Mutating an antibody Fv against a bacterial DUF1858 domain-containing protein

Target sequence: MTENNKNANIITGDETFGEVIQKYPQVIPVFFQFGLHCIGCHISAYESIKDGAAAHGVEVEKLIEALNKAVNEPKKD

Starting antibody: VH: EVQLQQPGPVLVKPGPSVKISCKASGFTDTYYFMHWVKQSHGKSLEWIGLVDTEKLKTYYNQQFKGKATLTVDTSSSTAYMDLNSLTSEDSAVYYCTRVPASDPEKTVWGTGTTVTVSS VL: QIVLTQSPALMAASPGEKVTITCSVSSSLLGSYFHWYQQKSETSPKPWIYGTSNLASGVPVRFSGSGSGTSYSLTISSMEAEDAATYYCQQEYGYRWTFGGGTKLEIK

Structure prediction before any mutation:
């Protein structure tokens, strides 16, 4: 299901972890919440978000939704 | 037999620019990231930036924005770094570093280019 | 901003001695990776240990890496002459690479 606001889907999951962290450092807590930083987790900056999430058993659609929520929310700065 | 070939030592005057090539050979994968690193003599390594060779996007260390320009010519498998407005502080060894997207532990470093900026 | 401090900057060890090189990071960053490089005179740095504890291809098993948070180490269980080199630690965060100042290891 696609959102009716194209800007709400800035992150598609085809991006690498490195690209998203570089552009939107506010997403790092989201990766934390989904356990993509935990024991034995070697998230490569060069790996796509979809592939990394799948390899760790993370629900990819929910991750992408949470990432876009974090990117679209106003920052306190 | 994989190789990242860089030019030998370059002696230049302050002020103009220099363009350093990094030619890849022997690699079979096509998606990689080309990093560039500066090593001043007797100093630590400094990351300059990278090029995503598939998406053709560049990312710079803030300290090198405006100093270095990173490009790639995919048809010749050659990456370039252009250093402008040369001063003696640009004297260093410069490395290109190839990181394969699918297998980053197989990172390969170039042969290094010594740039000497003399007055 | 992020500073990696290696200790010691210079050391020497006799053949057979255990060697430990440390690297402290000014701030722990979630989602970062930590690596080590070996550089010998007149050569390019070589990947040596990646992801804190994984040996790169061809690295002797006498090498090991460990650490977490702000404190990381490289250990040689028994020094050999060929291990004399400069070792650099590196933090990888997103696309950013930050290096330590290096530890020059000499053979006695």
């Amino acid at each position: 299901m696609t959102e009716n606001n194209k800007n709400a889907n800035i992150i598609t999951g085809d991006e690498t972890f490195g690209e998203v962290i570089q552009k939107y450092p506010q997403v790092i807590p989201v990766f934390f919440q989904f356990g993509l930083h935990c024991i034995g987790c070697h998230i490569s900056a060069y790996e796509s978000i979809k592939d990394g999430a799948a390899a760790h058993g993370v629900e990819v659609e929910k991750l992408i939704e949470a990432l876009n929520k974090a990117v679209n929310e106003p920052k306190k700065d | 037999e994989v190789q990242l070939q860089q030019p030998g030592p370059v002696l230049v005057k302050p002020g103009p620019s220099v363009k350093i090539s990094c030619k890849a050979s022997g690699f079979t994968d096509t998606y990689y990231f080309m990093h560039w690193v500066k090593q001043s003599h007797g100093k630590s390594l400094e990351w300059i930036g990278l090029v995503d060779t598939e998406k053709l996007k560049t990312y710079y260390n803030q300290q090198f924005k405006g100093k270095a320009t990173l490009t790639v010519d995919t048809s010749s498998s050659t990456a370039y770094m252009d250093l402008n407005s040369l001063t003696s502080e640009d004297s260093a060894v410069y490395y290109c570093t190839r990181v394969p997207a699918s297998d980053p532990e197989k990172t390969v470093w170039g042969t290094g280019t010594t740039v000497t900026v003399s007055s | 901003q992020i500073v990696l401090t290696q200790s010691p900057a210079l050391m020497a060890a006799s053949p057979g001695e255990k060697v430990t090189i440390t690297c402290s990071v000014s701030s722990s960053l979630l989602g970062s990776y930590f690596h080590w490089y070996q550089q010998k005179s007149e050569t390019s740095p070589k990947p040596w240990i990646y992801g804190t504890s994984n040996l790169a291809s061809g690295v002797p098993v006498r090498f090991s890496g460990s650490g977490s948070g702000t404190s990381y180490s490289l250990t040689i269980s028994s020094m050999e002459a060929e291990d004399a080199a400069t070792y650099y630690c590196q933090q990888e965060y997103g696309y950013r690479w930050t290096f330590g100042g290096g530890t020059k290891l000499e053979i006695k």

The site on the DUF1858 domain-containing protein combined helical residues between Phe17 and Phe32 with loop residues at Asp14 to Thr16 and between Leu36 and Glu47. In the starting complex, target Tyr46 was surrounded by heavy Phe33, His35, Val99 and Pro104 and light Glu92, Tyr95 and Trp97. Target Glu19 formed salt bridges with heavy Lys55 and Lys57, while a nonpolar patch of target Ile21, Ile28 and Phe32 met light Leu30 and Tyr93.

All structures here were modeled, and every verdict on binding was a prediction drawn from them, not a measurement. Each mutant was made from and compared with the template, meaning the best design so far. Residues are numbered sequentially along each chain.

Mutant 1. Light Tyr33→Asp, Glu92→Asp and Tyr95→Asp were together computed to be unfavorable. In the template, light Tyr33 in CDR-L1 hydrogen-bonded to the backbone of target Ile43 and Ser44. In CDR-L3, Glu92 hydrogen-bonded to target Tyr46, and Tyr95 lay against target Gly18, Glu19, Ala45 and Tyr46. The mutant could not be placed reliably, so its contacts were unknown, but trading a ring for a carboxylate beside target Glu19 plausibly cost packing and added repulsion.

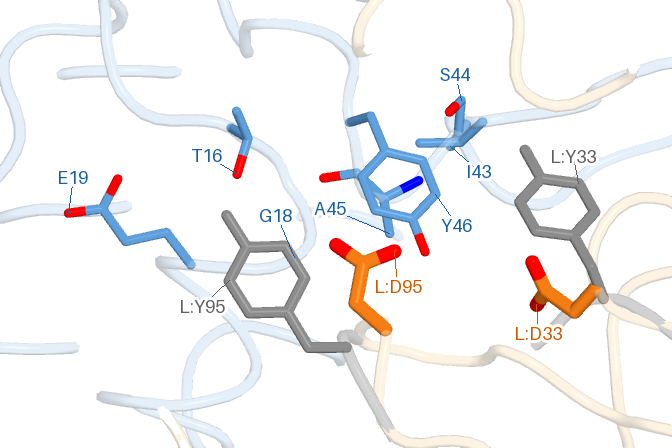
Light Tyr95→Asp and Tyr33→Asp overlaid on the template's pose near target Glu19, Ile43, Ser44 and Tyr46, with old side chains gray, new ones orange and target residues blue. Each close-up shows one of several predicted models, with close polar atoms joined by dashes; a bond that most other predictions lack is treated as absent in the text.

Mutant 2. Combining light Leu30→Asn, Gly94→Leu and Arg96→His was also computed to be unfavorable. Leu30 in CDR-L1 had rested on target Ile28 and Phe32. In CDR-L3, Gly94 had only grazed target Gly18, Ile21 and Ala45, and Arg96 had brushed target Gln22. No dependable complex emerged. Leucine may have crowded a turn suited to glycine, though its effect could not be separated from the others.

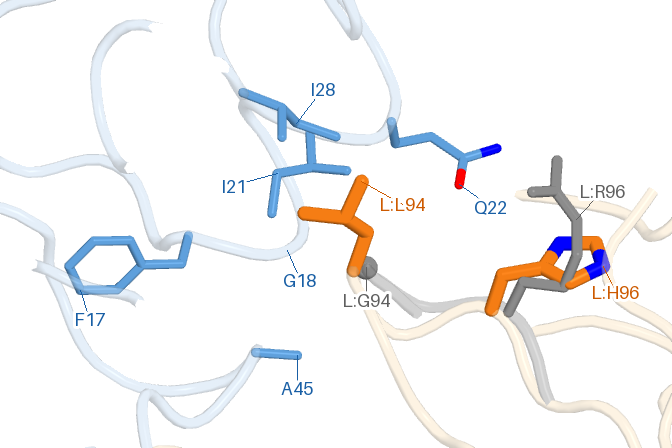
Light Gly94→Leu and Arg96→His overlaid on the template's pose near target Gly18, Ile21, Gln22 and Ala45.

Mutant 3. For heavy Tyr59→Phe with light Gly94→Pro, the computed result was unfavorable. Heavy Tyr59 in CDR-H2 had leaned on target Glu19 and Gln22. Phenylalanine removed a hydroxyl near these polar residues, while proline restricted the CDR-L3 backbone. Either could have mattered, but the mutant's position was too uncertain to tell.

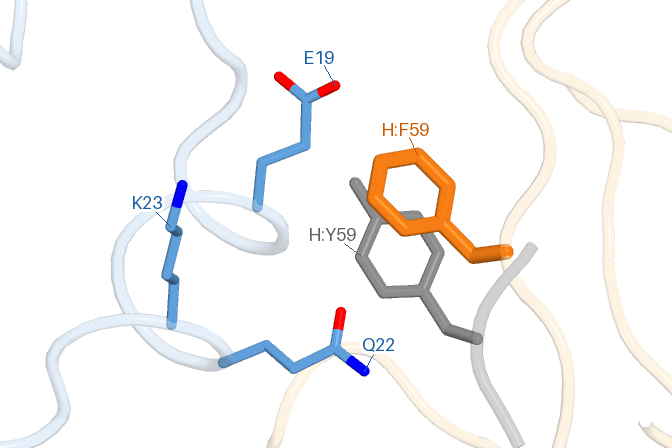
Heavy Tyr59→Phe beside target Glu19, Gln22 and Lys23.

Mutant 4. Heavy His35→Trp and light Leu30→Val were computed to be an unfavorable pair. Heavy His35 in CDR-H1 had hydrogen-bonded to target Tyr46, and light Leu30 had touched the nonpolar patch. Tryptophan's double ring may have fitted poorly beside target Tyr46, although there was no trustworthy arrangement in which to check this.

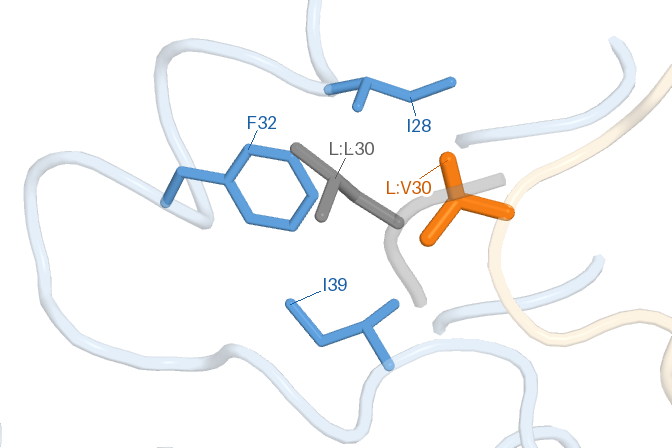
Light Leu30→Val with target Ile28, Phe32 and Ile39.

Mutant 5. The prediction for light Leu30→Lys plus Tyr93→Trp was unfavorable. Both original residues had contacted target Ile28, with Tyr93 in CDR-L3 also covering target Ile21. The new contacts were unresolved. Tryptophan kept the aromatic character but may have been the wrong shape for the space against the two isoleucines.

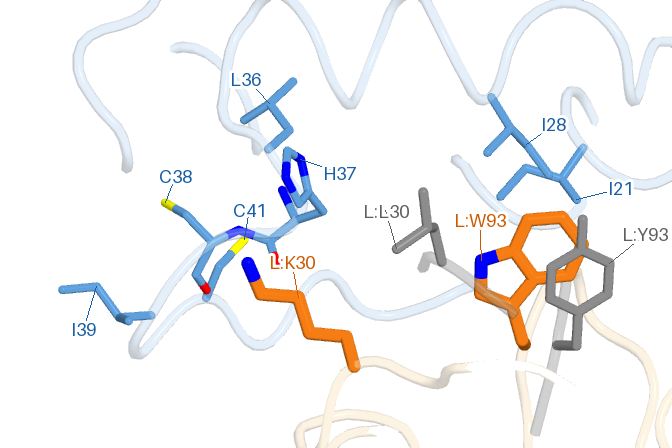
Light Tyr93→Trp and Leu30→Lys superimposed on the template's pose near target Ile21, Ile28, Leu36 and Ile39.

Mutant 6. Heavy Tyr59→Arg together with light Tyr95→Phe was computed to be unfavorable. Light Tyr95 had hydrogen-bonded to target Thr16, which a phenylalanine side chain cannot do. Arginine might have paired with target Glu19, but it also brought positive charge near target Lys23. Without a reliable complex, both explanations remained inferences.

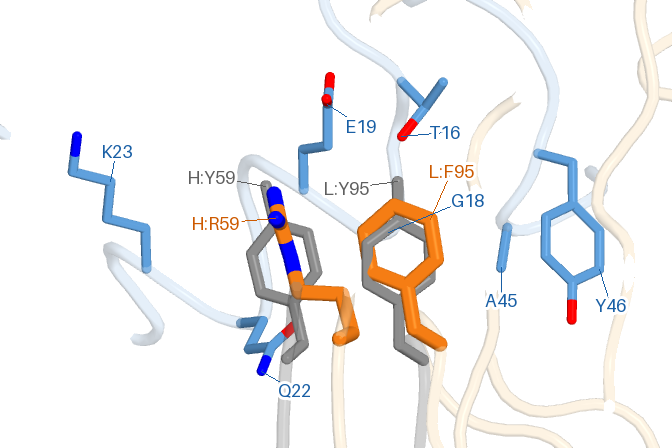
Light Tyr95→Phe and heavy Tyr59→Arg among target Thr16, Glu19, Gln22, Lys23 and Tyr46.

Mutant 7. Three light-chain mutations, Leu30→Tyr, Tyr33→Ser and Tyr95→His, gave an unfavorable prediction. The original residues had met the target's nonpolar patch, its loop around Ile43, and its surface between Thr16 and Tyr46, respectively. Histidine was perhaps too short to span that last surface, but the mutant had no well-defined placement and no single mutation could be blamed.

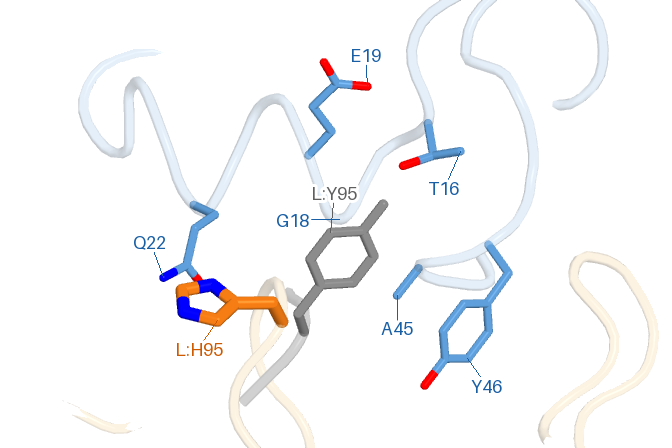
Light Tyr95→His laid onto the template's pose near target Thr16, Gly18, Glu19 and Tyr46.

Mutant 8. Pairing heavy Tyr59→Leu with light Tyr93→Trp was computed to be unfavorable. The first removed the ring beside target Glu19 and Gln22, and the second enlarged the ring against target Ile21 and Ile28. The binding geometry was again uncertain. Tryptophan at light 93 had now fared poorly with two different partners, which cast suspicion on it without isolating it.

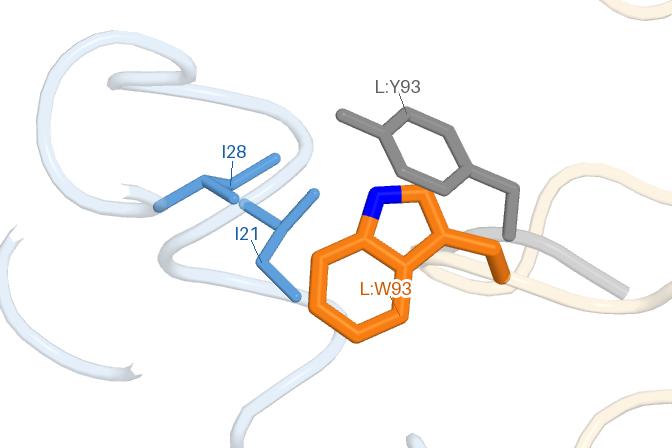
Light Tyr93→Trp overlaid on the template's pose beside target Ile21 and Ile28.

Mutant 9. With heavy Phe33→Trp and light Tyr93→Glu, the computed outcome was unfavorable. Heavy Phe33 in CDR-H1 had formed one wall around target Tyr46, where a larger ring may have caused crowding. Glutamate, meanwhile, put a charge where tyrosine had covered two target isoleucines. No credible complex was available to distinguish these possibilities.

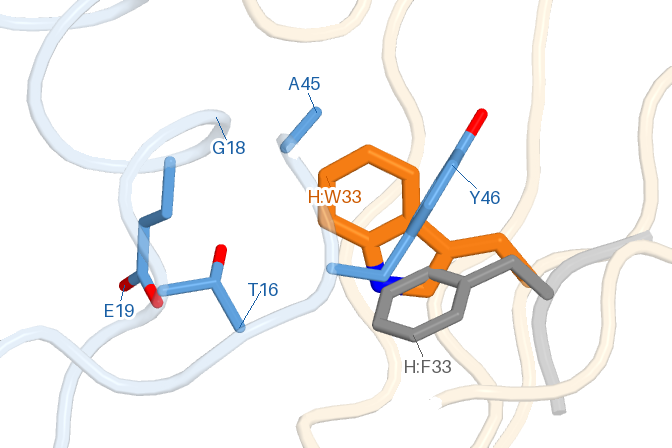
Heavy Phe33→Trp superimposed on the template's pose near target Thr16, Ala45 and Tyr46.

Mutant 10. Light Tyr93→Glu and Gly94→Glu were computed to be unfavorable, so the starting antibody remained the template. Both positions had faced target Ile21, the glycine only marginally. The new contacts could not be established, but adjacent carboxylates would probably be costly to strip of water against a nonpolar surface.

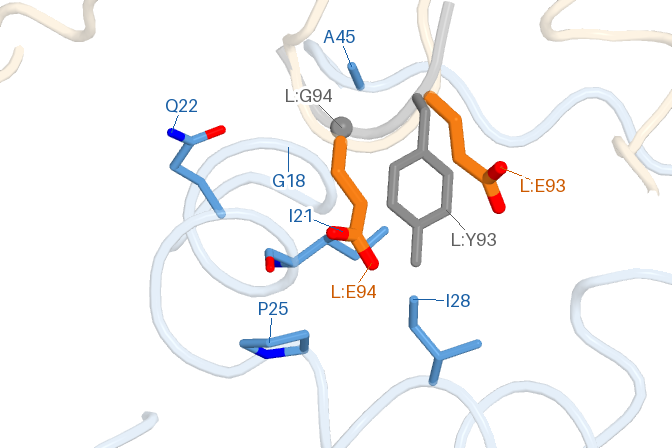
Light Tyr93→Glu and Gly94→Glu laid onto the template's pose near target Gly18, Ile21, Gln22 and Ile28.

Mutant 11. Heavy His35→Tyr, heavy Val99→Ile and light Gly31→Phe were computed to be favorable, and all three entered the template. Light Gly31 in CDR-L1 had made no lasting contact, whereas phenylalanine reached target Ile21, Phe31, Leu36, His37 and Ile43. Heavy Tyr35 kept the hydrogen bond to target Tyr46 and added packing against it, and Ile99 in CDR-H3 touched that ring as valine had. Burying more nonpolar surface probably outweighed two losses: the salt bridge from heavy Lys55 to target Glu19, and the contact of light Tyr33 with target His42. The credit belonged to the three mutations jointly.

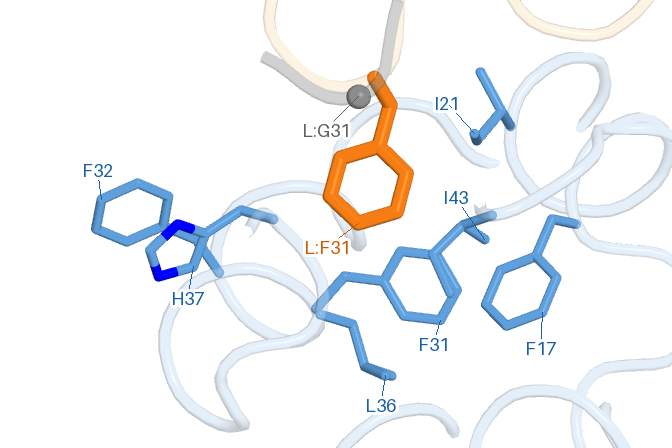
Light Gly31→Phe among target Phe17, Ile21, Phe31, Leu36, His37 and Ile43.

Mutant 12. Against the new template, heavy Tyr59→Thr with light Tyr93→Ala was computed to be strongly unfavorable and was not kept. Heavy Tyr59 had by then been hydrogen-bonding to target Glu19 as well as resting on it, and light Tyr93 still covered target Ile21 and Ile28. The mutant found no convincing placement. Its small side chains presumably could not reach the partners of either tyrosine.

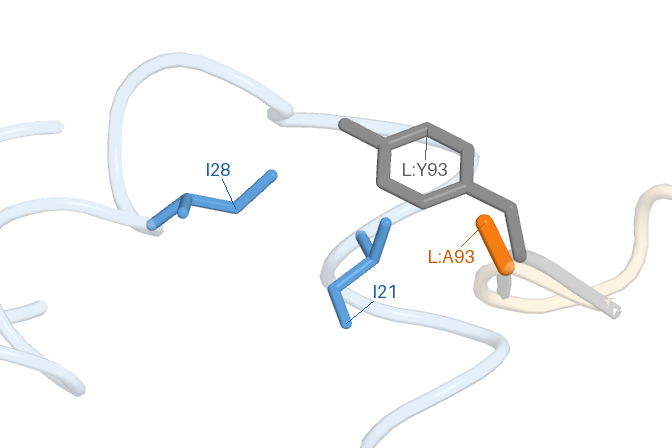
Light Tyr93→Ala overlaid on the template's pose beside target Ile21 and Ile28.

Mutant 13. Light Tyr33→Gly with Arg96→Ser was computed to be strongly favorable, and both mutations were carried forward. Light Tyr33 had packed against target Ile43 and hydrogen-bonded to its backbone, while glycine made no persistent contact. However, where light Arg96 had merely brushed target Gln22, serine hydrogen-bonded to it through both backbone and side chain. Light Phe31 also gained contact with target Ile28. Removing two bulky side chains may have let the loops settle more closely, more than repaying the lost contacts, though neither mutation was tested alone.

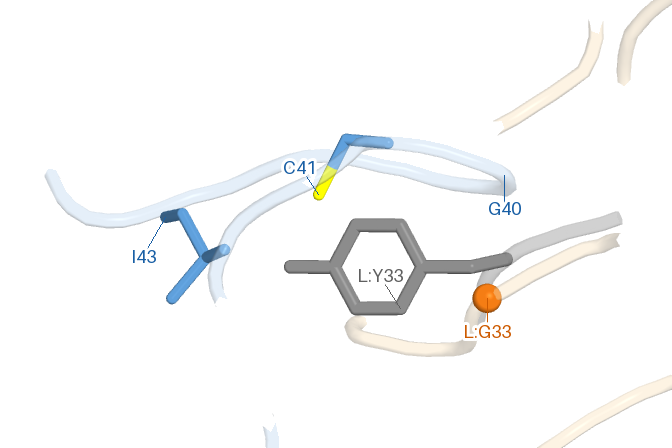
Light Tyr33→Gly near target Gly40, Cys41 and Ile43.

Mutant 14. Heavy Tyr31→Arg and light Leu30→Glu received a favorable prediction and joined the template. Heavy position 31 in CDR-H1 only skimmed target Thr16, before and after. Light Glu30 kept leucine's contact with target Phe32 but not with target Ile28. These local contacts did not explain the gain. Elsewhere, heavy Lys55 regained its salt bridge with target Glu19, light Glu92 met target Ile39, and heavy Pro104 shifted from target Tyr46 to Ser44, so the benefit may have been indirect.

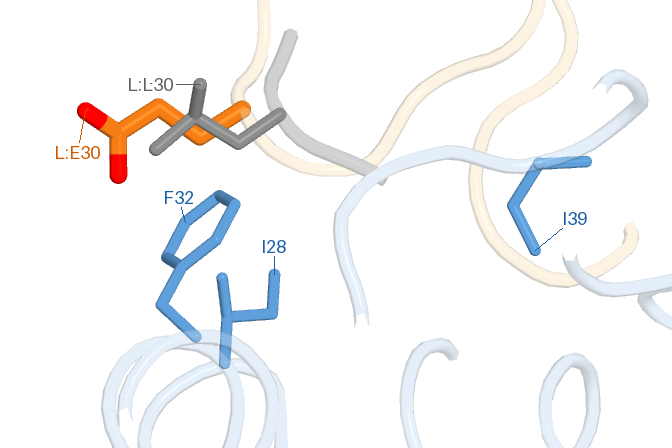
Light Leu30→Glu with target Ile28, Phe32 and Ile39.

Mutant 15. Heavy Pro104→Ile plus light Gly51→Asp was computed to be unfavorable, leaving the template unchanged. In CDR-H3, isoleucine contacted target Tyr46 where proline had contacted target Ser44. In CDR-L2, glycine had lightly touched target Gly40 and Cys41, and aspartate found no stable partner. Light Phe31 and Glu92 both lost their packing against target Ile39, suggesting that the pair disturbed the fit along this target loop.

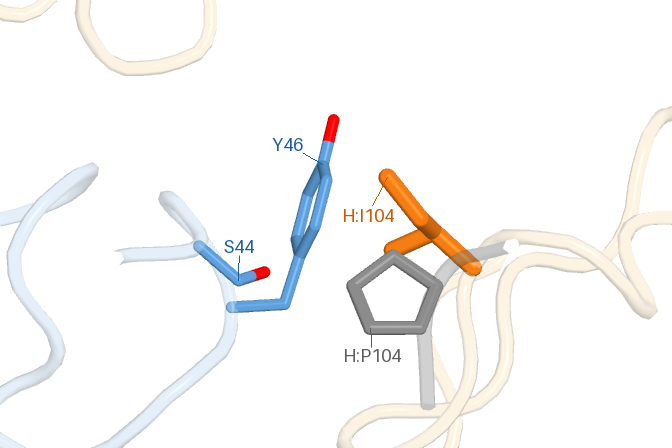
Heavy Pro104→Ile beside target Ser44 and Tyr46.

The best design was mutant 14, computed to be far more favorable than the start, with a confidently modeled interface. It carried heavy Tyr31→Arg, His35→Tyr and Val99→Ile, and light Leu30→Glu, Gly31→Phe, Tyr33→Gly and Arg96→Ser.

Final antibody: VH: EVQLQQPGPVLVKPGPSVKISCKASGFTDTRYFMYWVKQSHGKSLEWIGLVDTEKLKTYYNQQFKGKATLTVDTSSSTAYMDLNSLTSEDSAVYYCTRIPASDPEKTVWGTGTTVTVSS VL: QIVLTQSPALMAASPGEKVTITCSVSSSLEFSGFHWYQQKSETSPKPWIYGTSNLASGVPVRFSGSGSGTSYSLTISSMEAEDAATYYCQQEYGYSWTFGGGTKLEIK

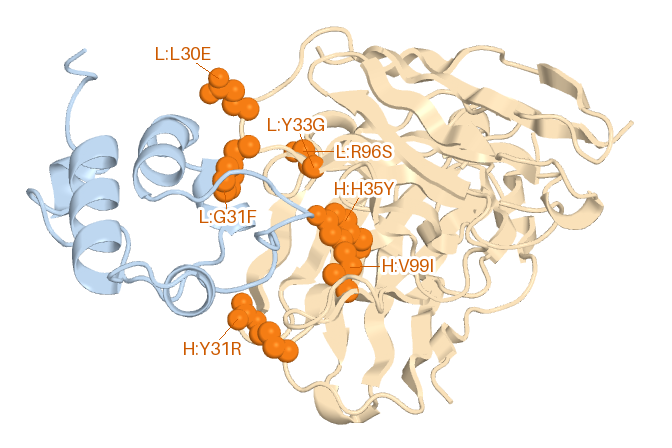
The whole final complex, with the target pale blue, the antibody pale orange and side chains that differ from the start shown as orange spheres.

The predictions favored a binder that served three parts of this target. Target Tyr46 was best enclosed by aromatic and aliphatic walls, heavy Phe33 and Ile99 and light Tyr95, with hydrogen bonds from heavy Tyr35 and light Glu92 and Trp97. The nonpolar surface around target Ile21, Ile28, Phe31 and Leu36 suited aromatic rings at light 31 and 93. The polar edge called for matched partners: heavy Lys55, Lys57 and Tyr59 for target Glu19, light Tyr95 for target Thr16, and a small hydrogen-bonding residue, light Ser96, for target Gln22.

The predictions tolerated glycine at light 33 and glutamate at light 30 in the improved background. They disfavored every combination that replaced heavy Tyr59 or light Tyr93, Gly94 or Tyr95, as well as those that put tryptophan at heavy 33 or 35 or loosened the packing on target Ile39. Because mutations always came in groups, these preferences applied most firmly to the combinations tried.